# Exploring a minibinder interface, mutant by mutant

Our target was the SKP1 component POZ domain-containing protein from *Henosepilachna vigintioctopunctata*.

Target sequence: MQYNSHFIVIKMPQMKLQSSDGKIFEVDMKIAKCSAFIKVILEDLGFVGQEGEGFPLSNVKSDTLEKVIKWATHHQDDPILTQNHYIYGKKRVMCIWDAEFLKENQDFLLDLMAAANYLDMKNLFDLTCEAYHQQYQDDNA

Starting minibinder: MVEIFKELLMSSPSAKDFFKALAQAIKSSDVDDEEAIEALEEMIKEIKKNGGNNVDKKEIVAFLQLIIKVLKKRMKKKQ

Structure prediction before any mutation:
């Protein structure tokens, strides 16, 4: 008689992020490391992600952080070339998912832009910066 | 050691830059974890003693407290 365990649960390492209003988000470390700021701190300190109330994000409110996590979750497996908003100085075409993400979160563009800048998430920053600039031009047309 | 960390704080253009510099300094094999913990605890005391409910001060204290917890856990693993 042979036993095959087909219930090997592969748990992705998770870490806690604490928003400025105190909400705790548990996210996969791979998703959290989409933030270059978080990635550098984790790698230099050897932070394993569960200490205390988590990694403090004092400049990011919980509703904004939720949206950042949603965006990062979708893009976590993007190839390096598609993660760049600009290639050789040319603006890349916005994918449908990002367009819908921006449409759903129009009221958060400035918050998302500020969060992306703090977290060193260049692609999200460029995306929201362009969307905000487009919105301003449309309002004045 | 506390003087080194204070110089990092004063020379950093933002709290985020300070946190990166501090993390890198602690990564160095020259830094003893127990001495780093003591220095960070002294920094927290001085920040709180100087008063004020400055948003930057709360951010810095929260991050320093996180680092202290990480270092204490790292010391237990070495035993």
């Amino acid at each position: 008689m042979q036993y095959n365990s087909h219930f090997i649960v592969i748990k992705m390492p998770q870490m806690k992020l604490q928003s400025s209003d105190g909400k705790i988000f548990e996210v996969d470390m791979k998703i959290a490391k989409c933030s270059a700021f978080i990635k550098v701190i984790l790698e230099d300190l050897g932070f394993v992600g569960q200490e205390g109330e988590g990694f403090p994000l004092s400049n990011v409110k919980s509703d904004t952080l939720e949206k950042v996590i949603k965006w990062a979750t979708h893009h976590q497996d993007d190839p390096i070339l598609t993660q760049n908003h600009y290639i050789y100085g040319k603006k890349r075409v916005m994918c449908i998912w990002d367009a819908e993400f921006l449409k759903e979160n129009q009221d958060f563009l400035l918050d998302l832009m500020a969060a992306a800048n703090y977290l060193d998430m260049k692609n999200l920053f460029d995306l929201t910066c362009e969307a905000y600039h487009q919105q301003y031009q449309d309002d004045n047309a | 050691m506390v003087e080194i960390f204070k110089e990092l704080l004063m020379s950093s253009p933002s709290a985020k830059d300070f946190f990166k510099a501090l993390a890198q300094a602690i990564k160095s094999s020259d830094v003893d974890d127990e001495e780093a913990i003591e220095a960070l605890e002294e920094m927290i005391k001085e920040i709180k003693k100087n008063g004020g409910n400055n948003v930057d001060k709360k951010e810095i204290v929260a991050f320093l407290q996180l680092i202290i917890k990480v270092l204490k856990k790292r010391m237990k693993k070495k035993q």

None of these binders was made or tested, so every structure and every effect on binding is a prediction.

## 1. S11R/K20R

We began with S11R/K20R. The binder's S11 had no lasting partner, while K20, on helix 2, touched target F37 and formed a salt bridge with D120. The mutant was a better predicted binder and became our reference, the design on which further mutations were built. R20 lay against target F37 and V40, and R11 stayed uninvolved. That pointed to position 20, although neither mutation was tried alone.

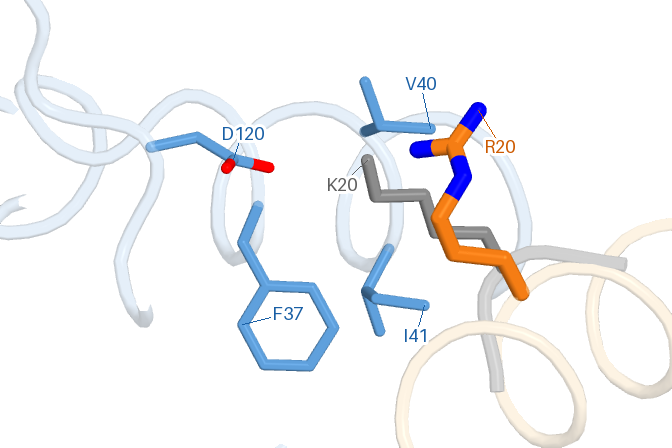
K20R, with the old side chain in gray, the new one in orange, and target F37, V40, I41 and D120 in blue. Throughout, dashed lines are the polar contacts of just the one model drawn; the text counts only contacts that most of the models share.

## 2. K16W/V55Y

Binder K16 touched target F37 and Y118, hydrogen-bonded to the Y118 backbone and paired with D120. Binder V55 only grazed target N59. With K16W/V55Y, the modelled interface deteriorated sharply, and the binder could not be placed reliably. Losing lysine's charge and reach was a plausible cause, though V55Y may have contributed.

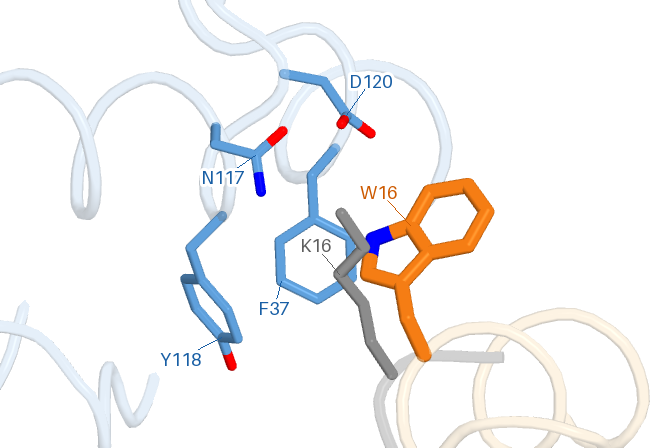
K16W overlaid on the reference pose, with target F37, N117, Y118 and D120.

## 3. A23I/S29V/I67L

Next came A23I/S29V/I67L. In the binder, A23 rested on target L45, I67 brushed the same residue, and the loop residue S29 had no regular contact. This was a far poorer predicted binder, with no dependable placement. Crowding around target L45 was one possible explanation.

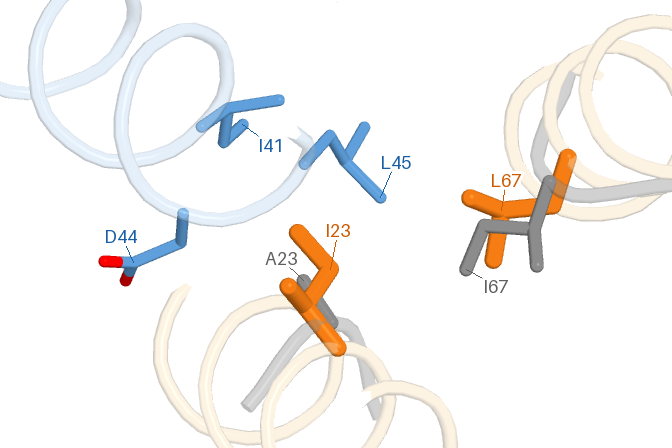
A23I and I67L beside target I41, D44 and L45.

## 4. V70L

V70L lengthened a helix 4 side chain that touched target V48. The modelled interface deteriorated badly, leaving no trustworthy contacts to inspect. Perhaps leucine did not fit where the shorter valine had. Even a conservative mutation, then, could be costly.

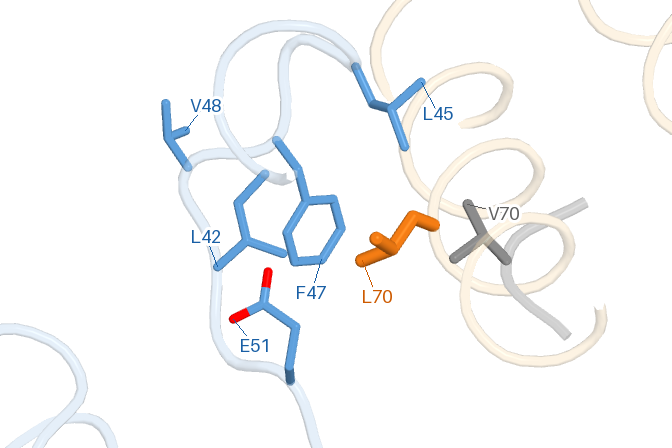
V70L among target L45, F47, V48 and E51.

## 5. F19Y/E59V

Before F19Y/E59V, binder F19 sat against target F37, I41 and F55, while binder E59 touched target S58 and hydrogen-bonded to Y118. The result was a much poorer predicted binder. The pose shifted, with Y19 hydrogen-bonding to target D120 and the F37 backbone. V59 found no partner, and binder K16 lost its hold on target F37 and Y118. The new hydrogen bonds apparently came at the expense of a better arrangement.

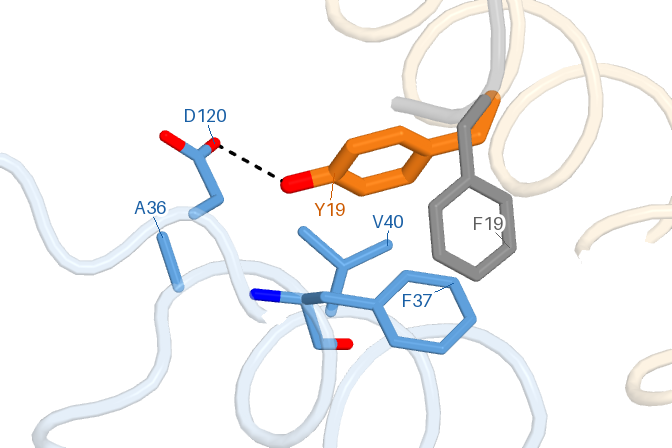
F19Y with target F37, V40 and D120, the old binder overlaid on the new pose.

## 6. L66W

On helix 4, L66W replaced a leucine that touched only target F55. The modelled interface improved, and this mutant became the reference. W66 reached across target I41, L42, L45, F47, F55 and P56, while the binder's F19 and F63 rearranged their contacts. Here we could credit a single mutation, probably because the broad indole ring covered a hydrophobic patch that leucine could not span.

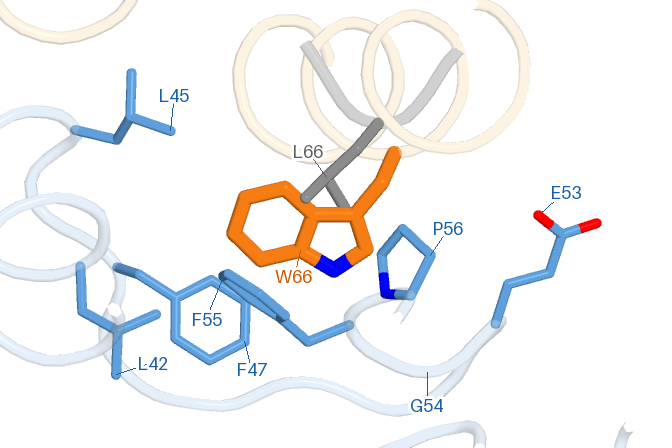
L66W with target L42, L45, F47, F55 and P56.

## 7. E59Y/W66L/V70F

E59Y/W66L/V70F changed the glutamate that met target S58 and Y118, the tryptophan we just saw, and the valine now beside target F47. We got a far poorer predicted binder whose position was uncertain. Removing the tryptophan presumably gave back its gain, and the added rings may have caused further trouble.

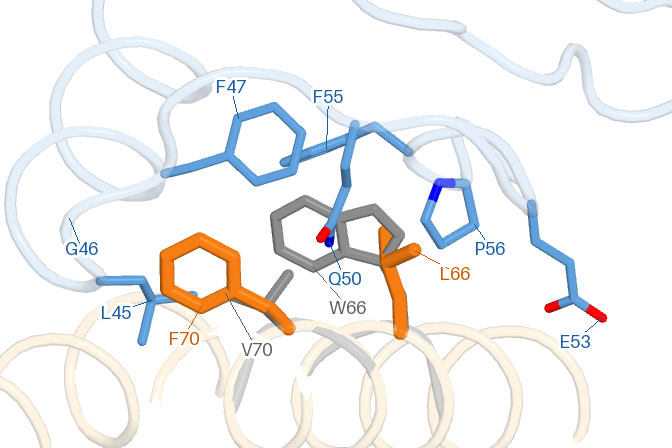
W66L and V70F overlaid on the reference pose, near target L45, F47, F55 and P56.

## 8. D17E

D17E extended a helix 2 residue with no persistent target contact. The modelled interface was essentially unchanged, so the reference stood. E17 found no partner either, as one might expect of the same charge outside the contact surface.

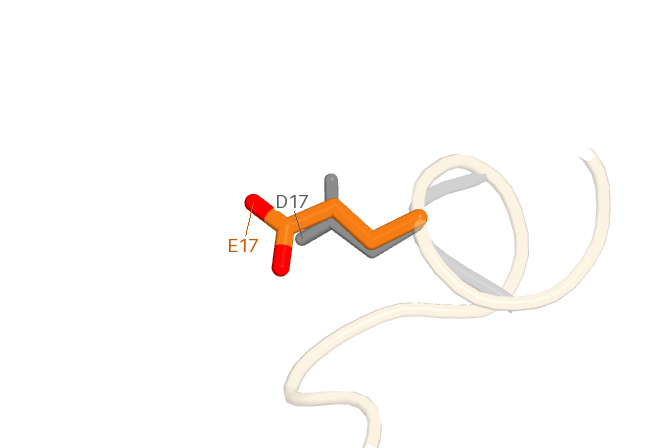
D17E, with no target residue near enough to draw.

## 9. K16P/F19Q/F63M

Then came K16P/F19Q/F63M. Binder K16 bonded to target D120 and the backbone of N117 and Y118. Binder F19 touched target F37, and binder F63 met target I41, F55 and P56. The modelled interface deteriorated greatly. All the replacements still touched the target, but P16 made none of lysine's polar bonds, and W66 lost target I41 and L45. Either loss could have mattered.

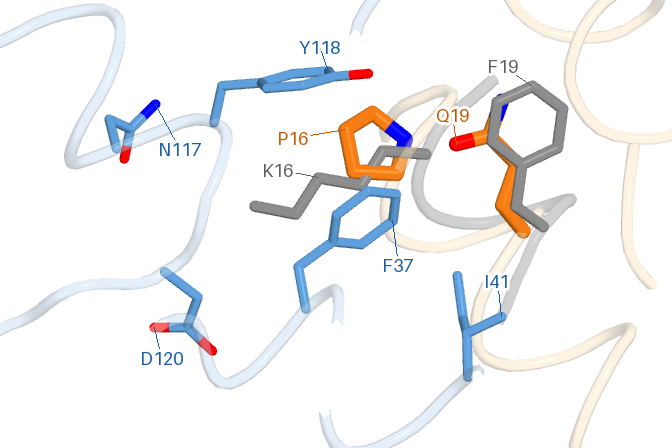
K16P and F19Q with target F37, I41, N117, Y118 and D120.

## 10. I26M/I44L/W66Y

I26M/I44L/W66Y altered the binder's I26, which touched target L45, its I44, which had no stable contact, and the tryptophan on the hydrophobic patch. As a predicted binder it was about equal to the reference, and it was not kept. M26 retained target L45, while Y66 met target F47 and E53 through P56. Another large aromatic seemed workable, though new contacts from binder I67, L71 and R74 may have compensated.

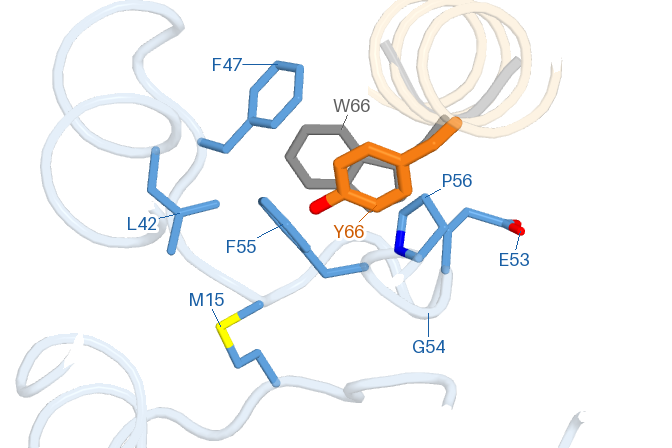
W66Y beside target F47, E53, G54, F55 and P56.

## 11. K73R

Binder K73 leaned on target Q50, and K73R preserved its charge. The modelled interface held level, and the lysine stayed. Arginine touched target E51 instead, apparently an even trade along this loop.

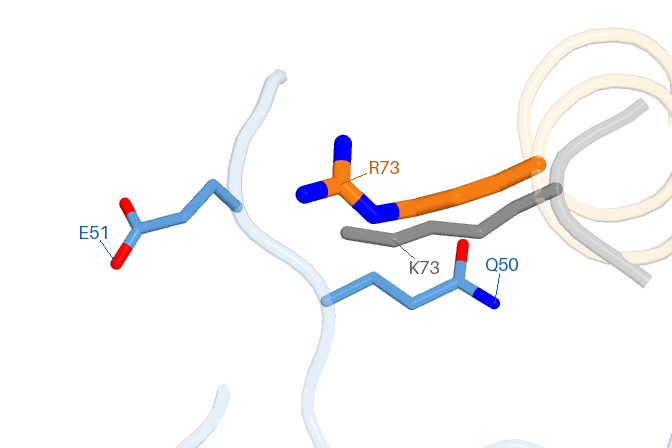
K73R near target Q50 and E51.

## 12. A23L

A23L enlarged the binder alanine lying against target I41 and L45. It gave a poorer predicted binder. L23 kept the same partners, but binder I26 lost target L45, and the binder's F19 and F63 switched contacts. The extra bulk likely disturbed the fit of its neighbors.

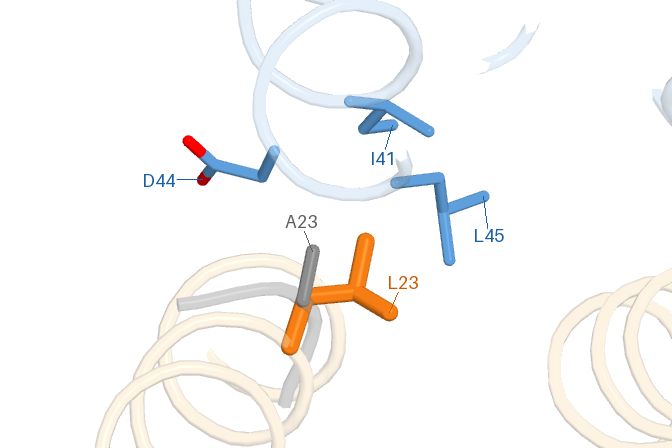
A23L with target I41, D44 and L45.

## 13. K27F/K73A/R74K

K27F/K73A/R74K involved binder residues that, respectively, formed a salt bridge with target D44, touched Q50 and hydrogen-bonded to the L45 backbone. Here the modelled interface deteriorated severely. F27 merely skimmed target L45, A73 met target E51, and K74 had no lasting contact. The lost salt bridge and backbone bond were reasonable suspects, but we could not separate them.

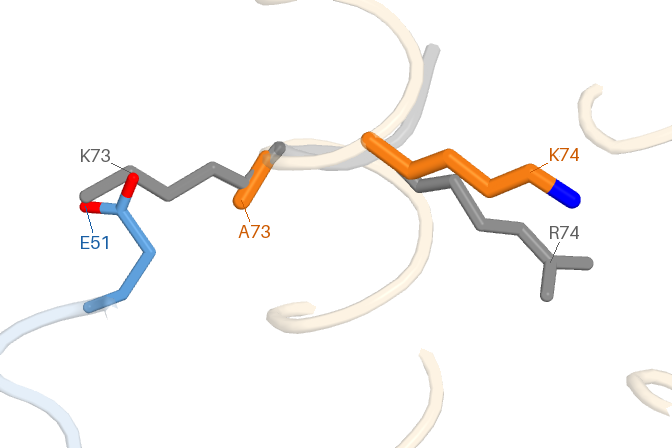
K73A and R74K near target E51, the old binder overlaid on the new pose.

## 14. F19Y/A23D

In F19Y/A23D, the binder's original phenylalanine touched target F37, and its alanine touched target I41 and L45. A much poorer predicted binder emerged, with no well-defined complex. Placing a hydroxyl and a charge against hydrophobic surface probably carried a heavy cost in shedding water.

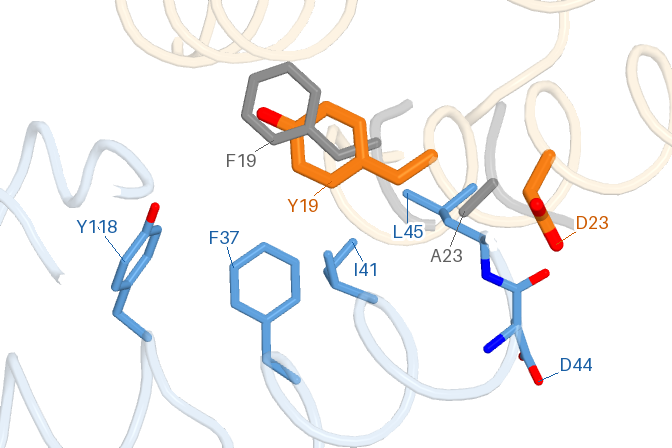
F19Y and A23D with target F37, I41, D44 and L45.

## 15. K73V

K73V removed the charge from the binder lysine beside target Q50. The mutant was neither a better nor a poorer predicted binder, and the reference remained. V73 made no consistent contact, suggesting that this position contributed little.

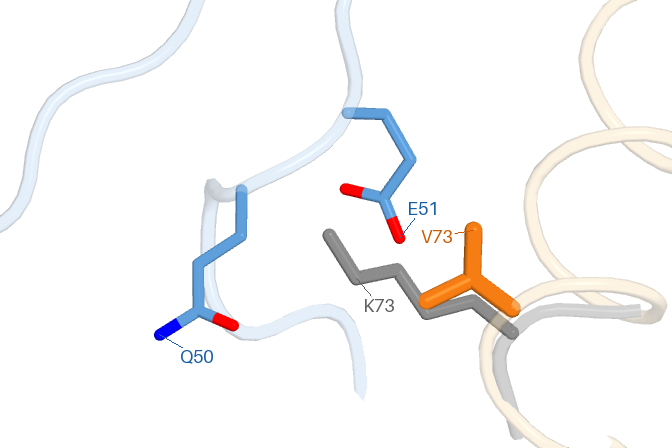
K73V alongside target Q50 and E51.

## 16. R20M

In the current reference, binder R20 touched target F37 and paired with D120. R20M left the modelled interface about as good as before and was not carried forward. Methionine lay against target F37 and I41, so hydrophobic contact may have offset the missing salt bridge.

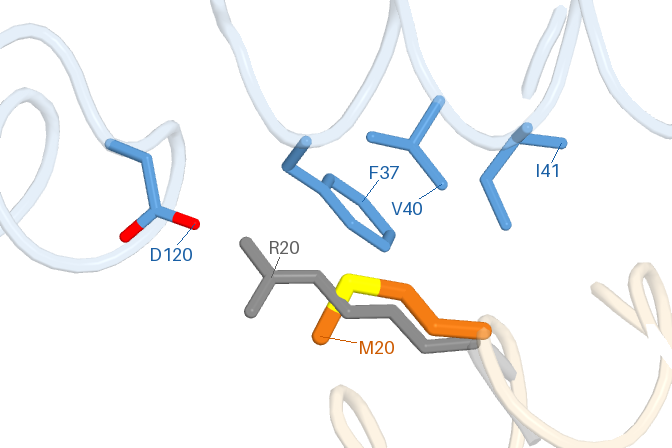
R20M with target F37, V40, I41 and D120.

## 17. R20G/A23D

R20G/A23D replaced that same arginine, along with the alanine facing target I41 and L45. The modelled interface deteriorated drastically, and no reliable placement remained. Aspartate at 23 was again a suspect, perhaps also repelled by target D44, but glycine both removed a side chain and could have loosened helix 2.

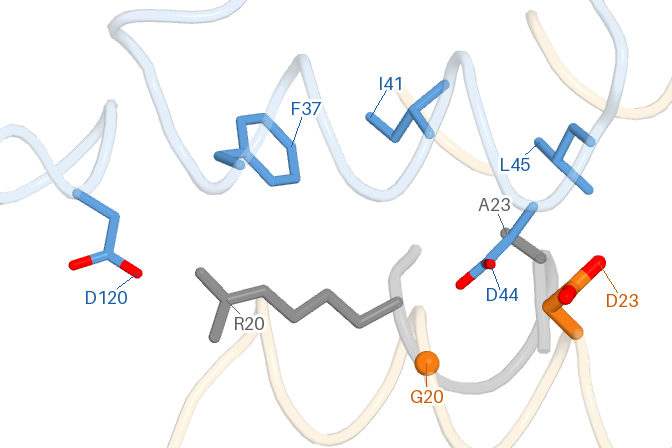
R20G and A23D near target F37, I41, D44, L45 and D120.

## 18. R20L/Q24R/A62I

Before R20L/Q24R/A62I, binder R20 engaged target F37 and D120, Q24 just reached target D44, and A62 rested on target P56. This was a better predicted binder, and it became the reference. L20 covered target F37, V40 and I41, R24 formed a salt bridge with target D44, and I62 kept target P56. Hydrophobic coverage and charge pairing may both have helped, but no mutation was isolated.

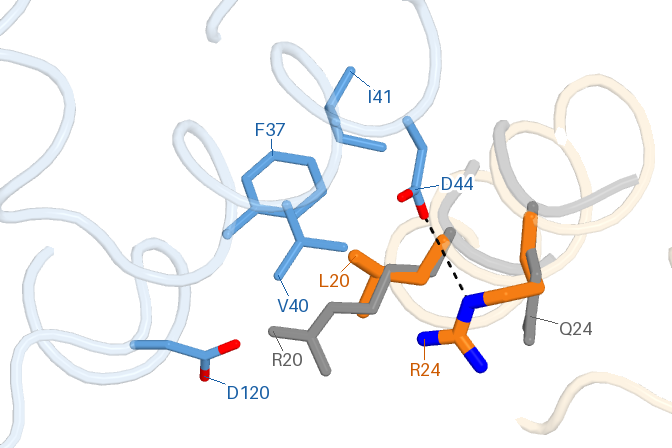
R20L and Q24R with target F37, V40, I41, D44 and D120.

## 19. F63L/K73T

F63L/K73T changed the binder ring touching target F37, I41, F55 and P56, and the lysine meeting target Q50 and the E51 backbone. The modelled interface deteriorated steeply. L63 retained only target F55, T73 disengaged, and binder K27 lost its salt bridge to target D44. Since position 73 had tolerated earlier mutations, the missing ring was the likelier cause.

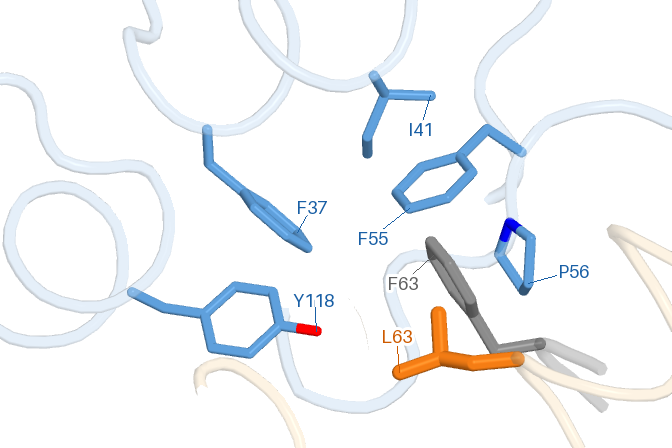
F63L among target F37, I41, F55, P56 and Y118.

## What the predictions favored

The best design overall was mutant 18, a far better predicted binder than the starting design, from which it differed by S11R/K20L/Q24R/A62I/L66W.

Final sequence: MVEIFKELLMRSPSAKDFFLALARAIKSSDVDDEEAIEALEEMIKEIKKNGGNNVDKKEIVIFLQWIIKVLKKRMKKKQ

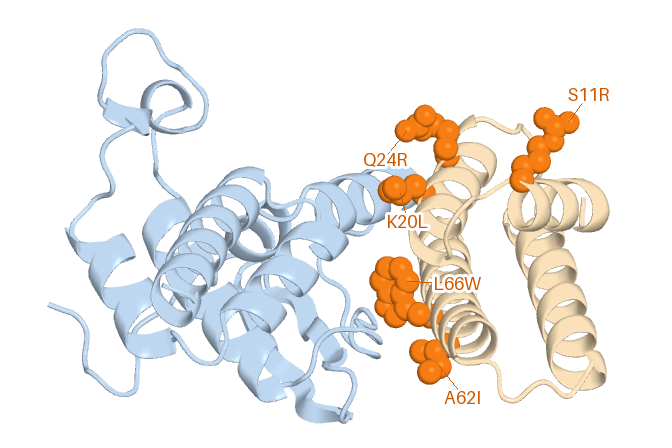
The final complex, with the target in pale blue, the binder in pale orange, and side chains that differ from the start as orange spheres.

So what did this target want? The predictions favored aromatic coverage of its hydrophobic surface by helix 4: F63 over target F37, I41, F55 and P56, and a large ring at 66, where tryptophan also reached target L42, L45 and F47. Beside them sat the binder's I62 and a compact V70. On helix 2, they favored F19 and L20 against target F37, and a small A23 next to target L45, although position 20 also accepted arginine or methionine.

Around that core, the favored design had polar anchors: K16 to target D120 and the nearby backbone, R24 and K27 to target D44, E59 to target N59 and Y118, and R74 to the target's L45 backbone. Their individual worth remained an inference, since they changed only in combinations. Binder positions 17 and 73 appeared forgiving.

And what was best avoided? The predictions argued against extra bulk at binder positions 23 and 70 and, less directly, against polar groups at 19 or 23, losing the ring at 63, and stripping away the charged anchors.